# Fitting a nanobody to a Bdellovibrio iron transport protein

This site poses a mixed chemical problem: exposed hydrophobic side chains lie among charged groups, proline-containing loops and stretches of accessible backbone. A binder has to cover the greasy surface while finding partners for the polar groups it shields from water. The target is putative ferrous iron transport protein A from Bdellovibrio, and the binder is a nanobody. None of these nanobodies has been made or tested, so all structures and binding effects are predictions.

Target sequence: MNLHDMTIKSGQSVEITGFAGEDVLRERLHEMGLRVGSIITILGKAPFGGPLLIRFNTSFLALRKEEASCALVMLK

Starting nanobody: QLQLVESGGGLVQAGGSLRLSCTASGSNELWGWFRQGPGKEREFVAYIIWSDGTTYYADSVKGRFTISRDNAKNTLYLQMNSLKSEDTAVYYCAAVVSLYINTFVWGKGTRVTVSS

Predicted starting complex, target first:
């Protein structure tokens, strides 16, 4: 299940279990510091494919649909 | 580099209204408000996407807060109505210059105190 397709309530946390998709997009996620085992909190998702807002550690990130689709996650 | 300057914070009684402003020194693709209440973690409030004007609100403020922007003044607004004591916080303006960068640039914040 990837971060874009997951239906989760704002404020819920997920754990990254893997990465998939284009190498460039995976590298971008790694540049943001995201790794397998990272815990992220979902803050909000704009409708119609808009960016997903997350909290990771003490930082806030805006992920585009294609970036969020590359992160495989499970609920924690 | 993008600079954000907030204004409009102050003391207001519960049930009242207040409008926050944030002036930007340059362009951005996503612009919004966050807040941090006493003893709490910083939380998302609202944002607007520059290209199409799409807005999104945190559930705790839906129906009470309205985000808007004035393109001519490069200014973002947060209209806060029906204020509650739990809205007391330092409000931060934040922006993403490009969605390819993913991170926010932050203002220094403006304090809002809602008295009962």
């Amino acid at each position: 299940m990837n971060l874009h397709d997951m239906t989760i309530k704002s404020g819920q946390s997920v754990e990254i279990t893997g990465f998939a998709g284009e190498d460039v997009l995976r590298e971008r996620l790694h540049e943001m510091g995201l790794r397998v085992g990272s815990i992220i909190t979902i803050l909000g998702k704009a409708p119609f494919g808009g960016p997903l807002l997350i909290r990771f550690n003490t930082s806030f990130l805006a992920l585009r649909k294609e970036e969020a689709s590359c992160a495989l996650v499970m609920l924690k | 580099q993008l600079q954000l300057v907030e204004s409009g914070g102050g003391l207001v009684q519960a049930g009242g209204s207040l409008r926050l402003s944030c002036t930007a020194s340059g362009s951005n693709e996503l612009w919004g408000w966050f807040r941090q209440g006493p003893g709490k973690e910083r939380e998302f409030v609202a944002y607007i996407i520059w290209s199409d004007g799409t807005t999104y609100y945190a559930d705790s403020v839906k129906g009470r807060f309205t985000i808007s922007r004035d393109n001519a003044k490069n200014t973002l607004y947060l209209q806060m109505n029906s204020l509650k004591s739990e809205d007391t916080a330092v409000y931060y303006c934040a922006a993403v210059v490009s969605l390819y960068i993913n991170t926010f640039v932050w203002g220094k914040g403006t304090r809002v105190t809602v008295s009962s």

Numbering is sequential along each chain and follows no antibody scheme. At the start, binder F34, F44, F104 and W106 cover a patch formed by target strand residues L43, L53 and F60. Binder L30, Y47, I49, T54 and Y56 meet the target's G44–P51 segment, which is mostly loop. Binder L99, Y100 and N102 face the region around target R28, A62 and R64.

## Around target R64 and A62

What does the substitution L99→E do to the starting design?

Result: The candidate is predicted to bind more weakly. Binder L99 rests against target P51 and R64, whereas the glutamate variant cannot be placed reliably. An opposite charge near the arginine is apparently not enough in this sequence.

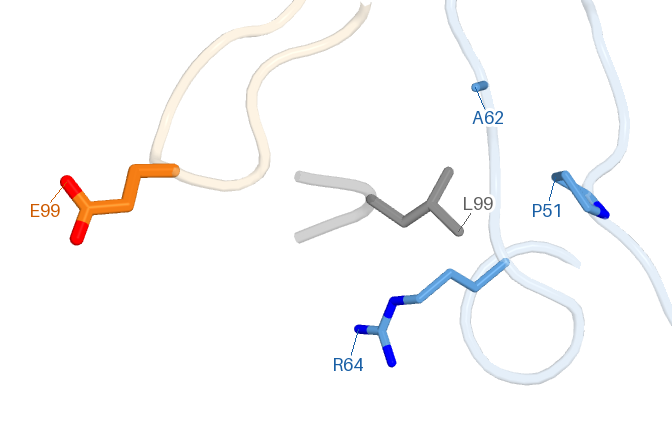
L99→E is overlaid on the earlier pose near target P51, A62 and R64, with the old side chain gray, the new one orange and target residues blue. These views use one predicted model apiece and draw its polar contacts as dashes; some don't hold up in repeat predictions, and the text doesn't count them.

How does L99→Y fare?

Result: The predicted effect is negative, so L99 stays. Tyrosine may fit less comfortably than leucine against target P51 and R64, although there is no trustworthy pose to confirm this.

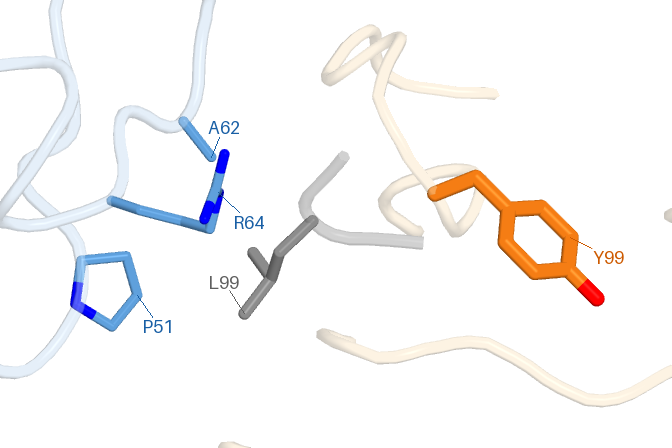
L99→Y is overlaid on the earlier pose beside target P51, A62 and R64.

What happens with Y56→L and N102→D together?

Result: The pair is expected to hurt binding greatly, and its placement is uncertain. Binder Y56 lies against target G44 and K45, while binder N102 touches target M32 and hydrogen-bonds to E67 and the A62 backbone. Aspartate lacks asparagine's side-chain donor and could repel target E67, but the loss of the ring at 56 may also matter.

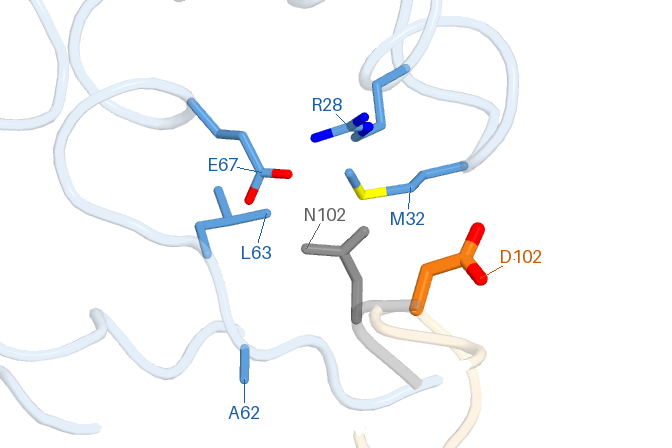
N102→D is overlaid on the earlier pose among target M32, A62 and E67.

## The proline loop and its neighbors

What is the effect of W31→M, I49→V and I101→D?

Result: This candidate is predicted to bind more tightly and becomes the best design so far. Binder position 31 has no lasting target contact before or after, and V49 keeps isoleucine's contact with target P51. Binder D101 gains a hydrogen bond from its backbone to target R28. An acid may suit that positive neighborhood, but no single substitution can take the credit.

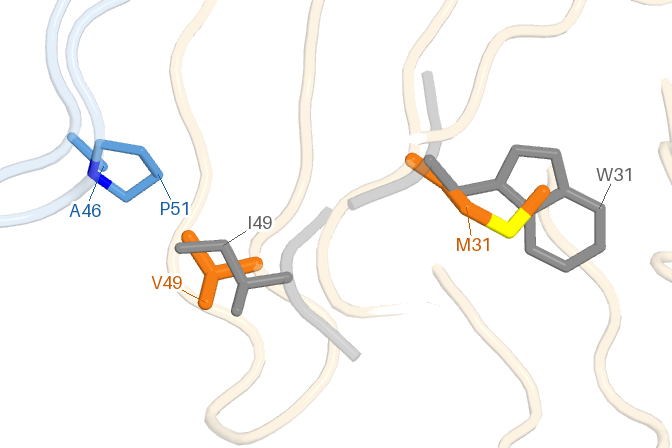
I49→V and W31→M are shown with target A46 and P51.

What follows from Y47→S, Y100→W and T103→G?

Result: Predicted binding is much weaker, with no dependable pose. Binder Y47 covers target A46 and L53 and hydrogen-bonds to the backbone of A46 and P51, a reach that serine probably lacks. Binder Y100 contacts target R28 and R64, and T103 grazes target L61, so those substitutions may contribute too.

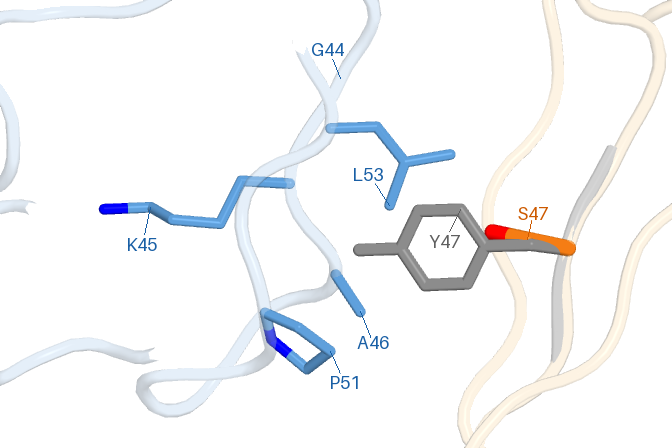
Y47→S is overlaid on the earlier pose near target A46, P51 and L53.

How do Y56→R and Y100→F compare with the best design so far?

Result: Their predicted effect is negative. Binder R56 contacts target K45 and bonds to its backbone, but gives up tyrosine's packing against target G44 and A46. Binder F100 still meets target R64 but loses the backbone bond to target R28. The new bond seems not to repay these losses.

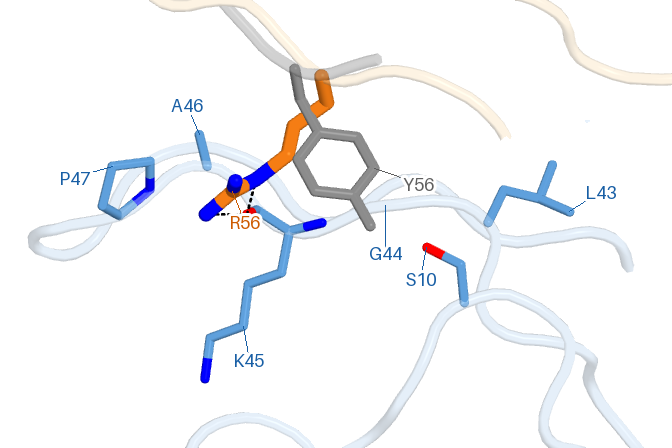
Y56→R is shown beside target G44, K45 and A46.

What do D52→S and T54→S do?

Result: They are expected to help binding, and both are carried forward. Binder position 52 makes no persistent target contact in either form, and S54 only brushes target A46 and P47, where threonine sits closer. Elsewhere, binder Y47 gains packing against target P51 and binder F104 loses it against target A62. These contacts do not clearly explain the gain.

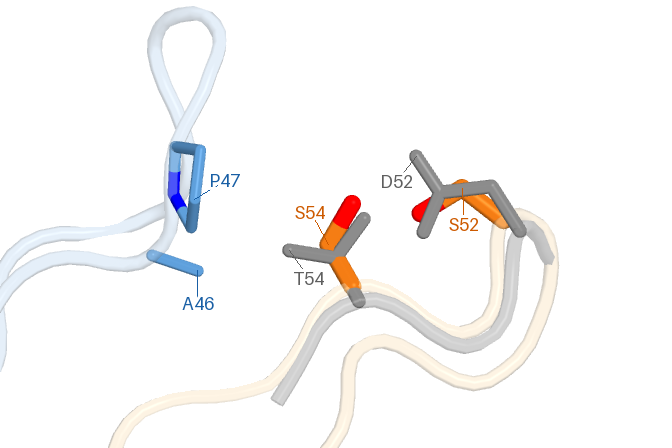
T54→S and D52→S are shown with target A46 and P47.

## Across the strands and helices

What comes of L30→I, Y47→T and N102→V?

Result: The predicted effect is strongly negative, and no reliable complex emerges. Binder L30 leans on target P51, Y47 bonds to the target's loop backbone, and N102 bonds to target R28, A62 and E67. Threonine is probably too short to replace tyrosine and valine's side chain cannot hydrogen-bond, though their separate costs are unknown.

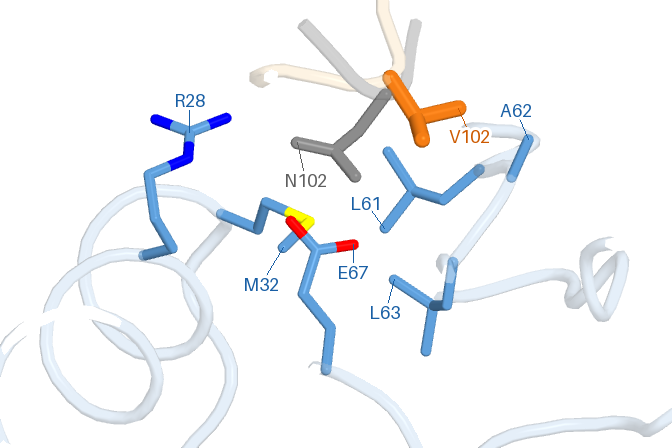
N102→V is overlaid on the earlier pose among target R28, M32, A62 and E67.

How does the binder respond to Y100→W and N102→R?

Result: It is predicted to bind far more weakly, and its orientation is unresolved. Arginine could in principle pair with target E67, but it is much longer than asparagine and brings positive charge near target R28. Tryptophan also adds bulk where binder Y100 meets target R64.

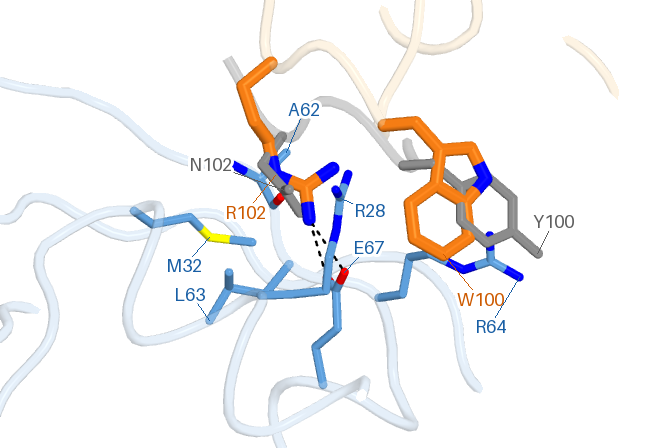
N102→R and Y100→W are shown with target R28, A62, R64 and E67.

What about L99→F with Y100→S?

Result: The combination is expected to hurt binding. Binder F99 keeps leucine's contacts with target P51 and R64, but S100 loses tyrosine's contacts with target R28 and R64. Binder V49 also leaves target P51. New contacts between binder Y56 and target L43 apparently do not compensate.

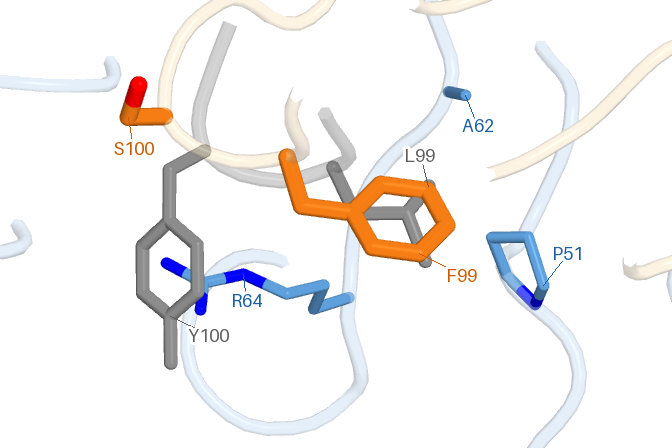
L99→F and Y100→S are shown near target P51, A62 and R64.

What is predicted for L30→V and F104→D?

Result: Much weaker binding is expected, and the candidate has no convincing placement. Binder F104 lies on target L53, F60 and L61, where aspartate would probably shed water without finding a polar partner. Shortening binder L30 may also cost its contact with target P51.

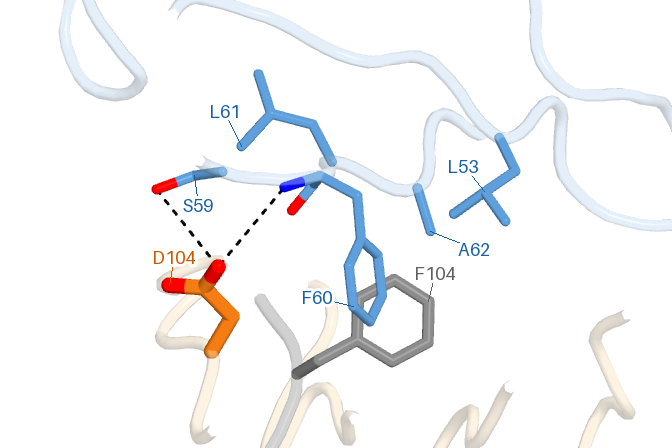
F104→D is shown against target L53, F60 and L61.

## From target K45 to L53

What does Y47→W do on its own?

Result: The candidate is predicted to bind far more weakly. Tryptophan keeps the packing against target K45, A46, P51 and L53 and adds L52, but the hydrogen bonds to the A46 and P51 backbone disappear. Binder L30 also loses target P51. This single substitution suggests that a larger ring cannot replace tyrosine's fit and well-placed hydroxyl.

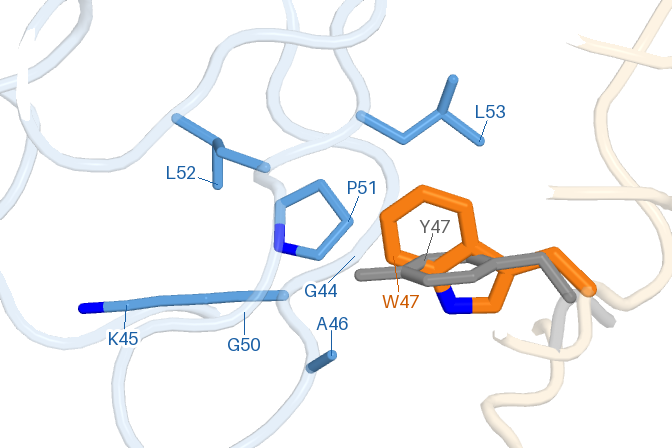
Y47→W is shown among target K45, A46, P51, L52 and L53.

How do Y47→F, T55→S and F104→I fare?

Result: Their predicted effect is strongly negative, with no settled pose. Phenylalanine lacks the hydroxyl that binder Y47 offers the target backbone, and isoleucine removes a flat ring from target L53 and F60. Binder T55 only skims target A46 and P47, making it a less obvious cause.

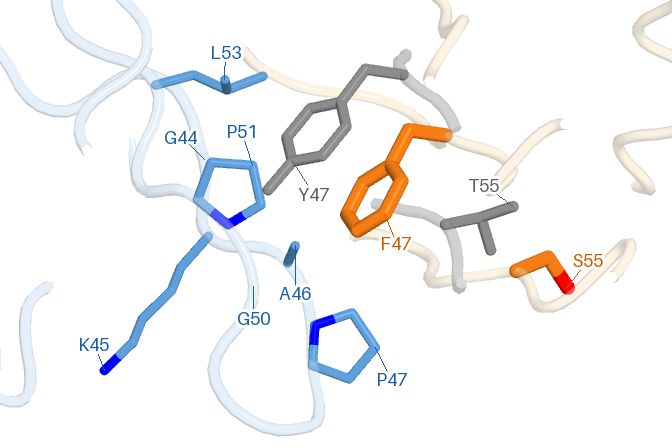
Y47→F and T55→S are shown near target A46, P47, P51 and L53.

What happens when V49→I, S54→T and D101→I restore the starting residues at those positions?

Result: The reversions are expected to hurt binding substantially. Binder I49 still meets target P51 and T54 presses on target P47, while I101 loses aspartate's faint contact with target R28. Binder L30 and Y47 both lose packing on the target loop, so the cost may arise indirectly through these neighbors.

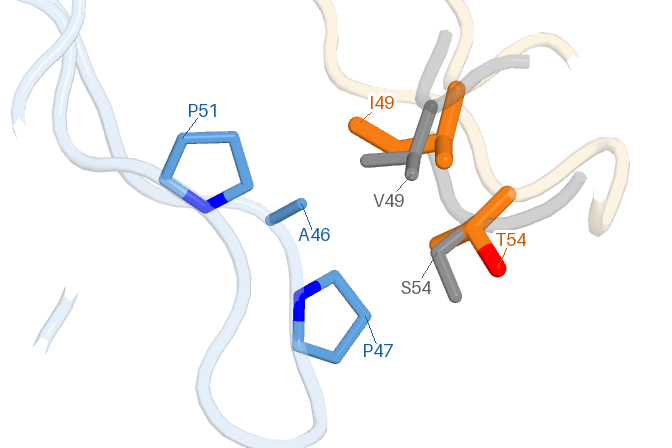
V49→I and S54→T are shown with target A46, P47 and P51.

What is the outcome of Y47→F, L99→G and F104→W?

Result: Predicted binding is far weaker, and the nanobody sits differently. Binder F47 makes no hydrogen bonds to the loop, G99 leaves target P51 and R64, and W104 lands on target A46 and P47, away from the hydrophobic strands. With the whole pose changed, the separate effects cannot be untangled.

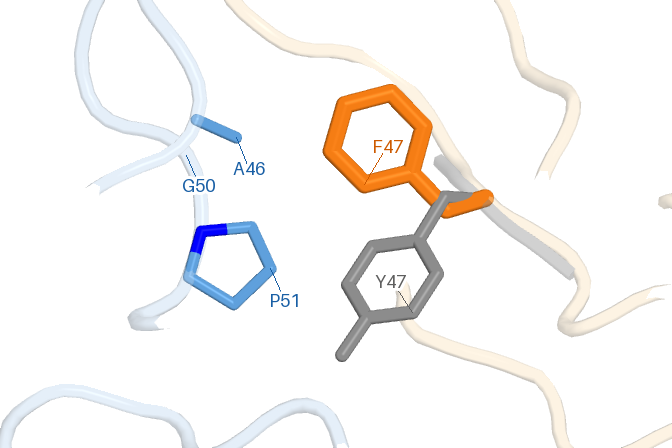
Y47→F is shown near target A46, G50 and P51, with the earlier binder overlaid on the new pose.

## Between target P51 and R64

What does L99→E do when made in the best design so far?

Result: This time the candidate is predicted to bind more tightly, and E99 is kept. Leucine's packing against target P51 and R64 gives way to a hydrogen bond from the E99 backbone to R64. That arginine also gains a bond to the binder's S98 backbone and a salt bridge with binder E29, while binder V49 and Y100 lose packing.

The gain seems to come from a local rearrangement, since E99 itself forms no salt bridge. The same substitution is unfavorable in the starting design, so its effect depends on one or more of the substitutions adopted since.

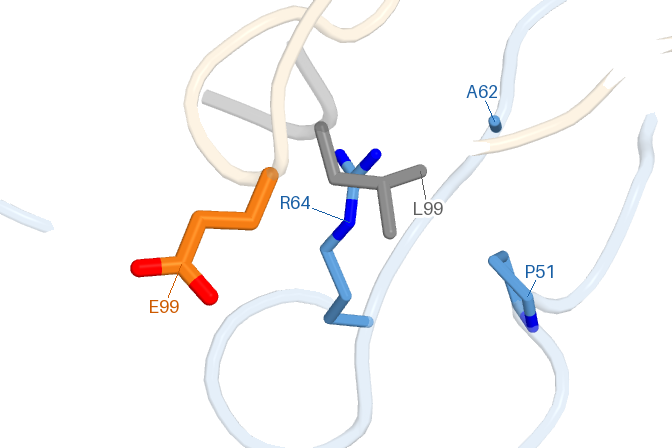
L99→E is shown with target P51, A62 and R64.

What do V49→I and D101→Q change?

Result: The predicted effect is negative. Binder I49 sits more closely on target G50 and P51 than valine does, and Q101 keeps the backbone bond to target R64. However, binder E41 and F44 lose packing against target R55 and L43, respectively. Those losses, or the removal of an acid near target R64, may outweigh the closer loop contact.

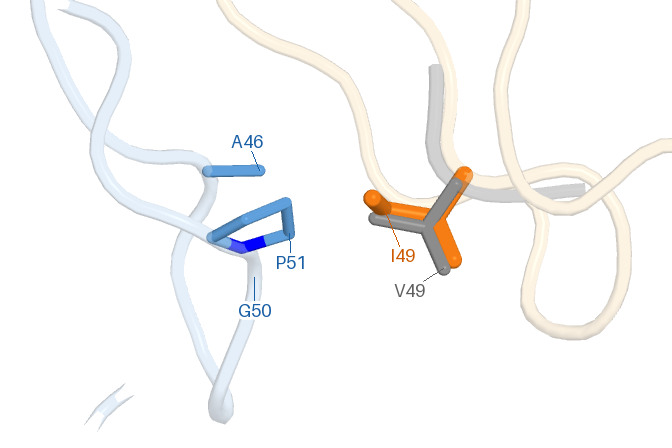
V49→I is shown beside target A46, G50 and P51.

How does a candidate with V49→I, E99→F and Y100→D compare?

Result: It is expected to bind much more weakly. Binder I49 and F99 both settle against target P51. Binder D100 forms a salt bridge with target R64 and a backbone bond to target R28, whereas Y100 has no lasting contact. Yet binder E29 and S98 lose their links to target R64, and binder Y47 loses packing on target P51. The new contacts may displace a better arrangement.

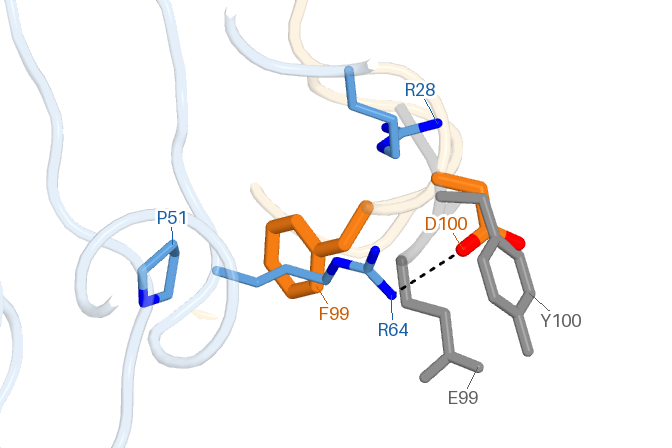
E99→F and Y100→D are shown with target R28, P51 and R64.

What is the effect of Y47→N?

Result: The predicted effect is strongly negative, and the binder cannot be positioned with confidence. Asparagine can hydrogen-bond, but it probably lacks both the reach to the backbone of target A46 and P51 and the surface to cover target L53.

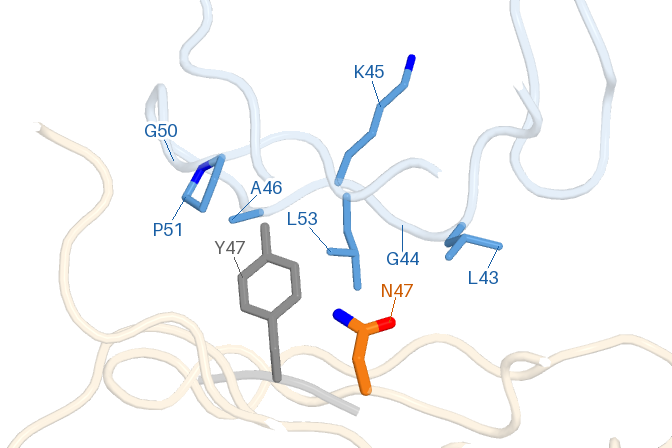
Y47→N is overlaid on the earlier pose near target K45, A46, P51 and L53.

## The whole interface

The best design overall carries W31→M, I49→V, D52→S, T54→S, L99→E and I101→D. It is predicted to bind far more tightly than the starting nanobody, with a confidently modelled interface.

Final nanobody: QLQLVESGGGLVQAGGSLRLSCTASGSNELMGWFRQGPGKEREFVAYIVWSSGSTYYADSVKGRFTISRDNAKNTLYLQMNSLKSEDTAVYYCAAVVSEYDNTFVWGKGTRVTVSS

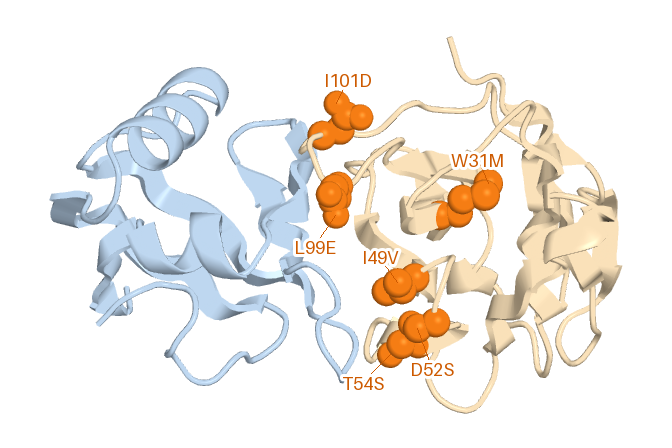
The final complex shows the target in pale blue and the binder in pale orange, with side chains that differ from the start as orange spheres.

The predictions most clearly favor tyrosine at binder position 47, where it both covers the target's proline loop and hydrogen-bonds to its backbone. They also favor a small, neutral amide at 102, facing target A62 and E67, and phenylalanine at 104, over target L53 and F60, although that evidence comes from combined substitutions. The same caution applies to keeping binder L30 and Y56. Binder F34, F44 and W106 complete the hydrophobic cover and E41 pairs with target R55, but no candidate varies them.

Beside the loop, the favored combinations have compact residues at binder positions 49, 52 and 54. Around target R64, they have an acidic binder surface, with E29 supplying the salt bridge and S98, E99 and D101 offering their backbones. Glutamate at 99 is expected to help only in a suitable surrounding sequence.

The predictions argue against replacing binder Y47, putting charge at 102 or 104, or adding local contact at the expense of the existing hydrogen bonds and neighboring packing.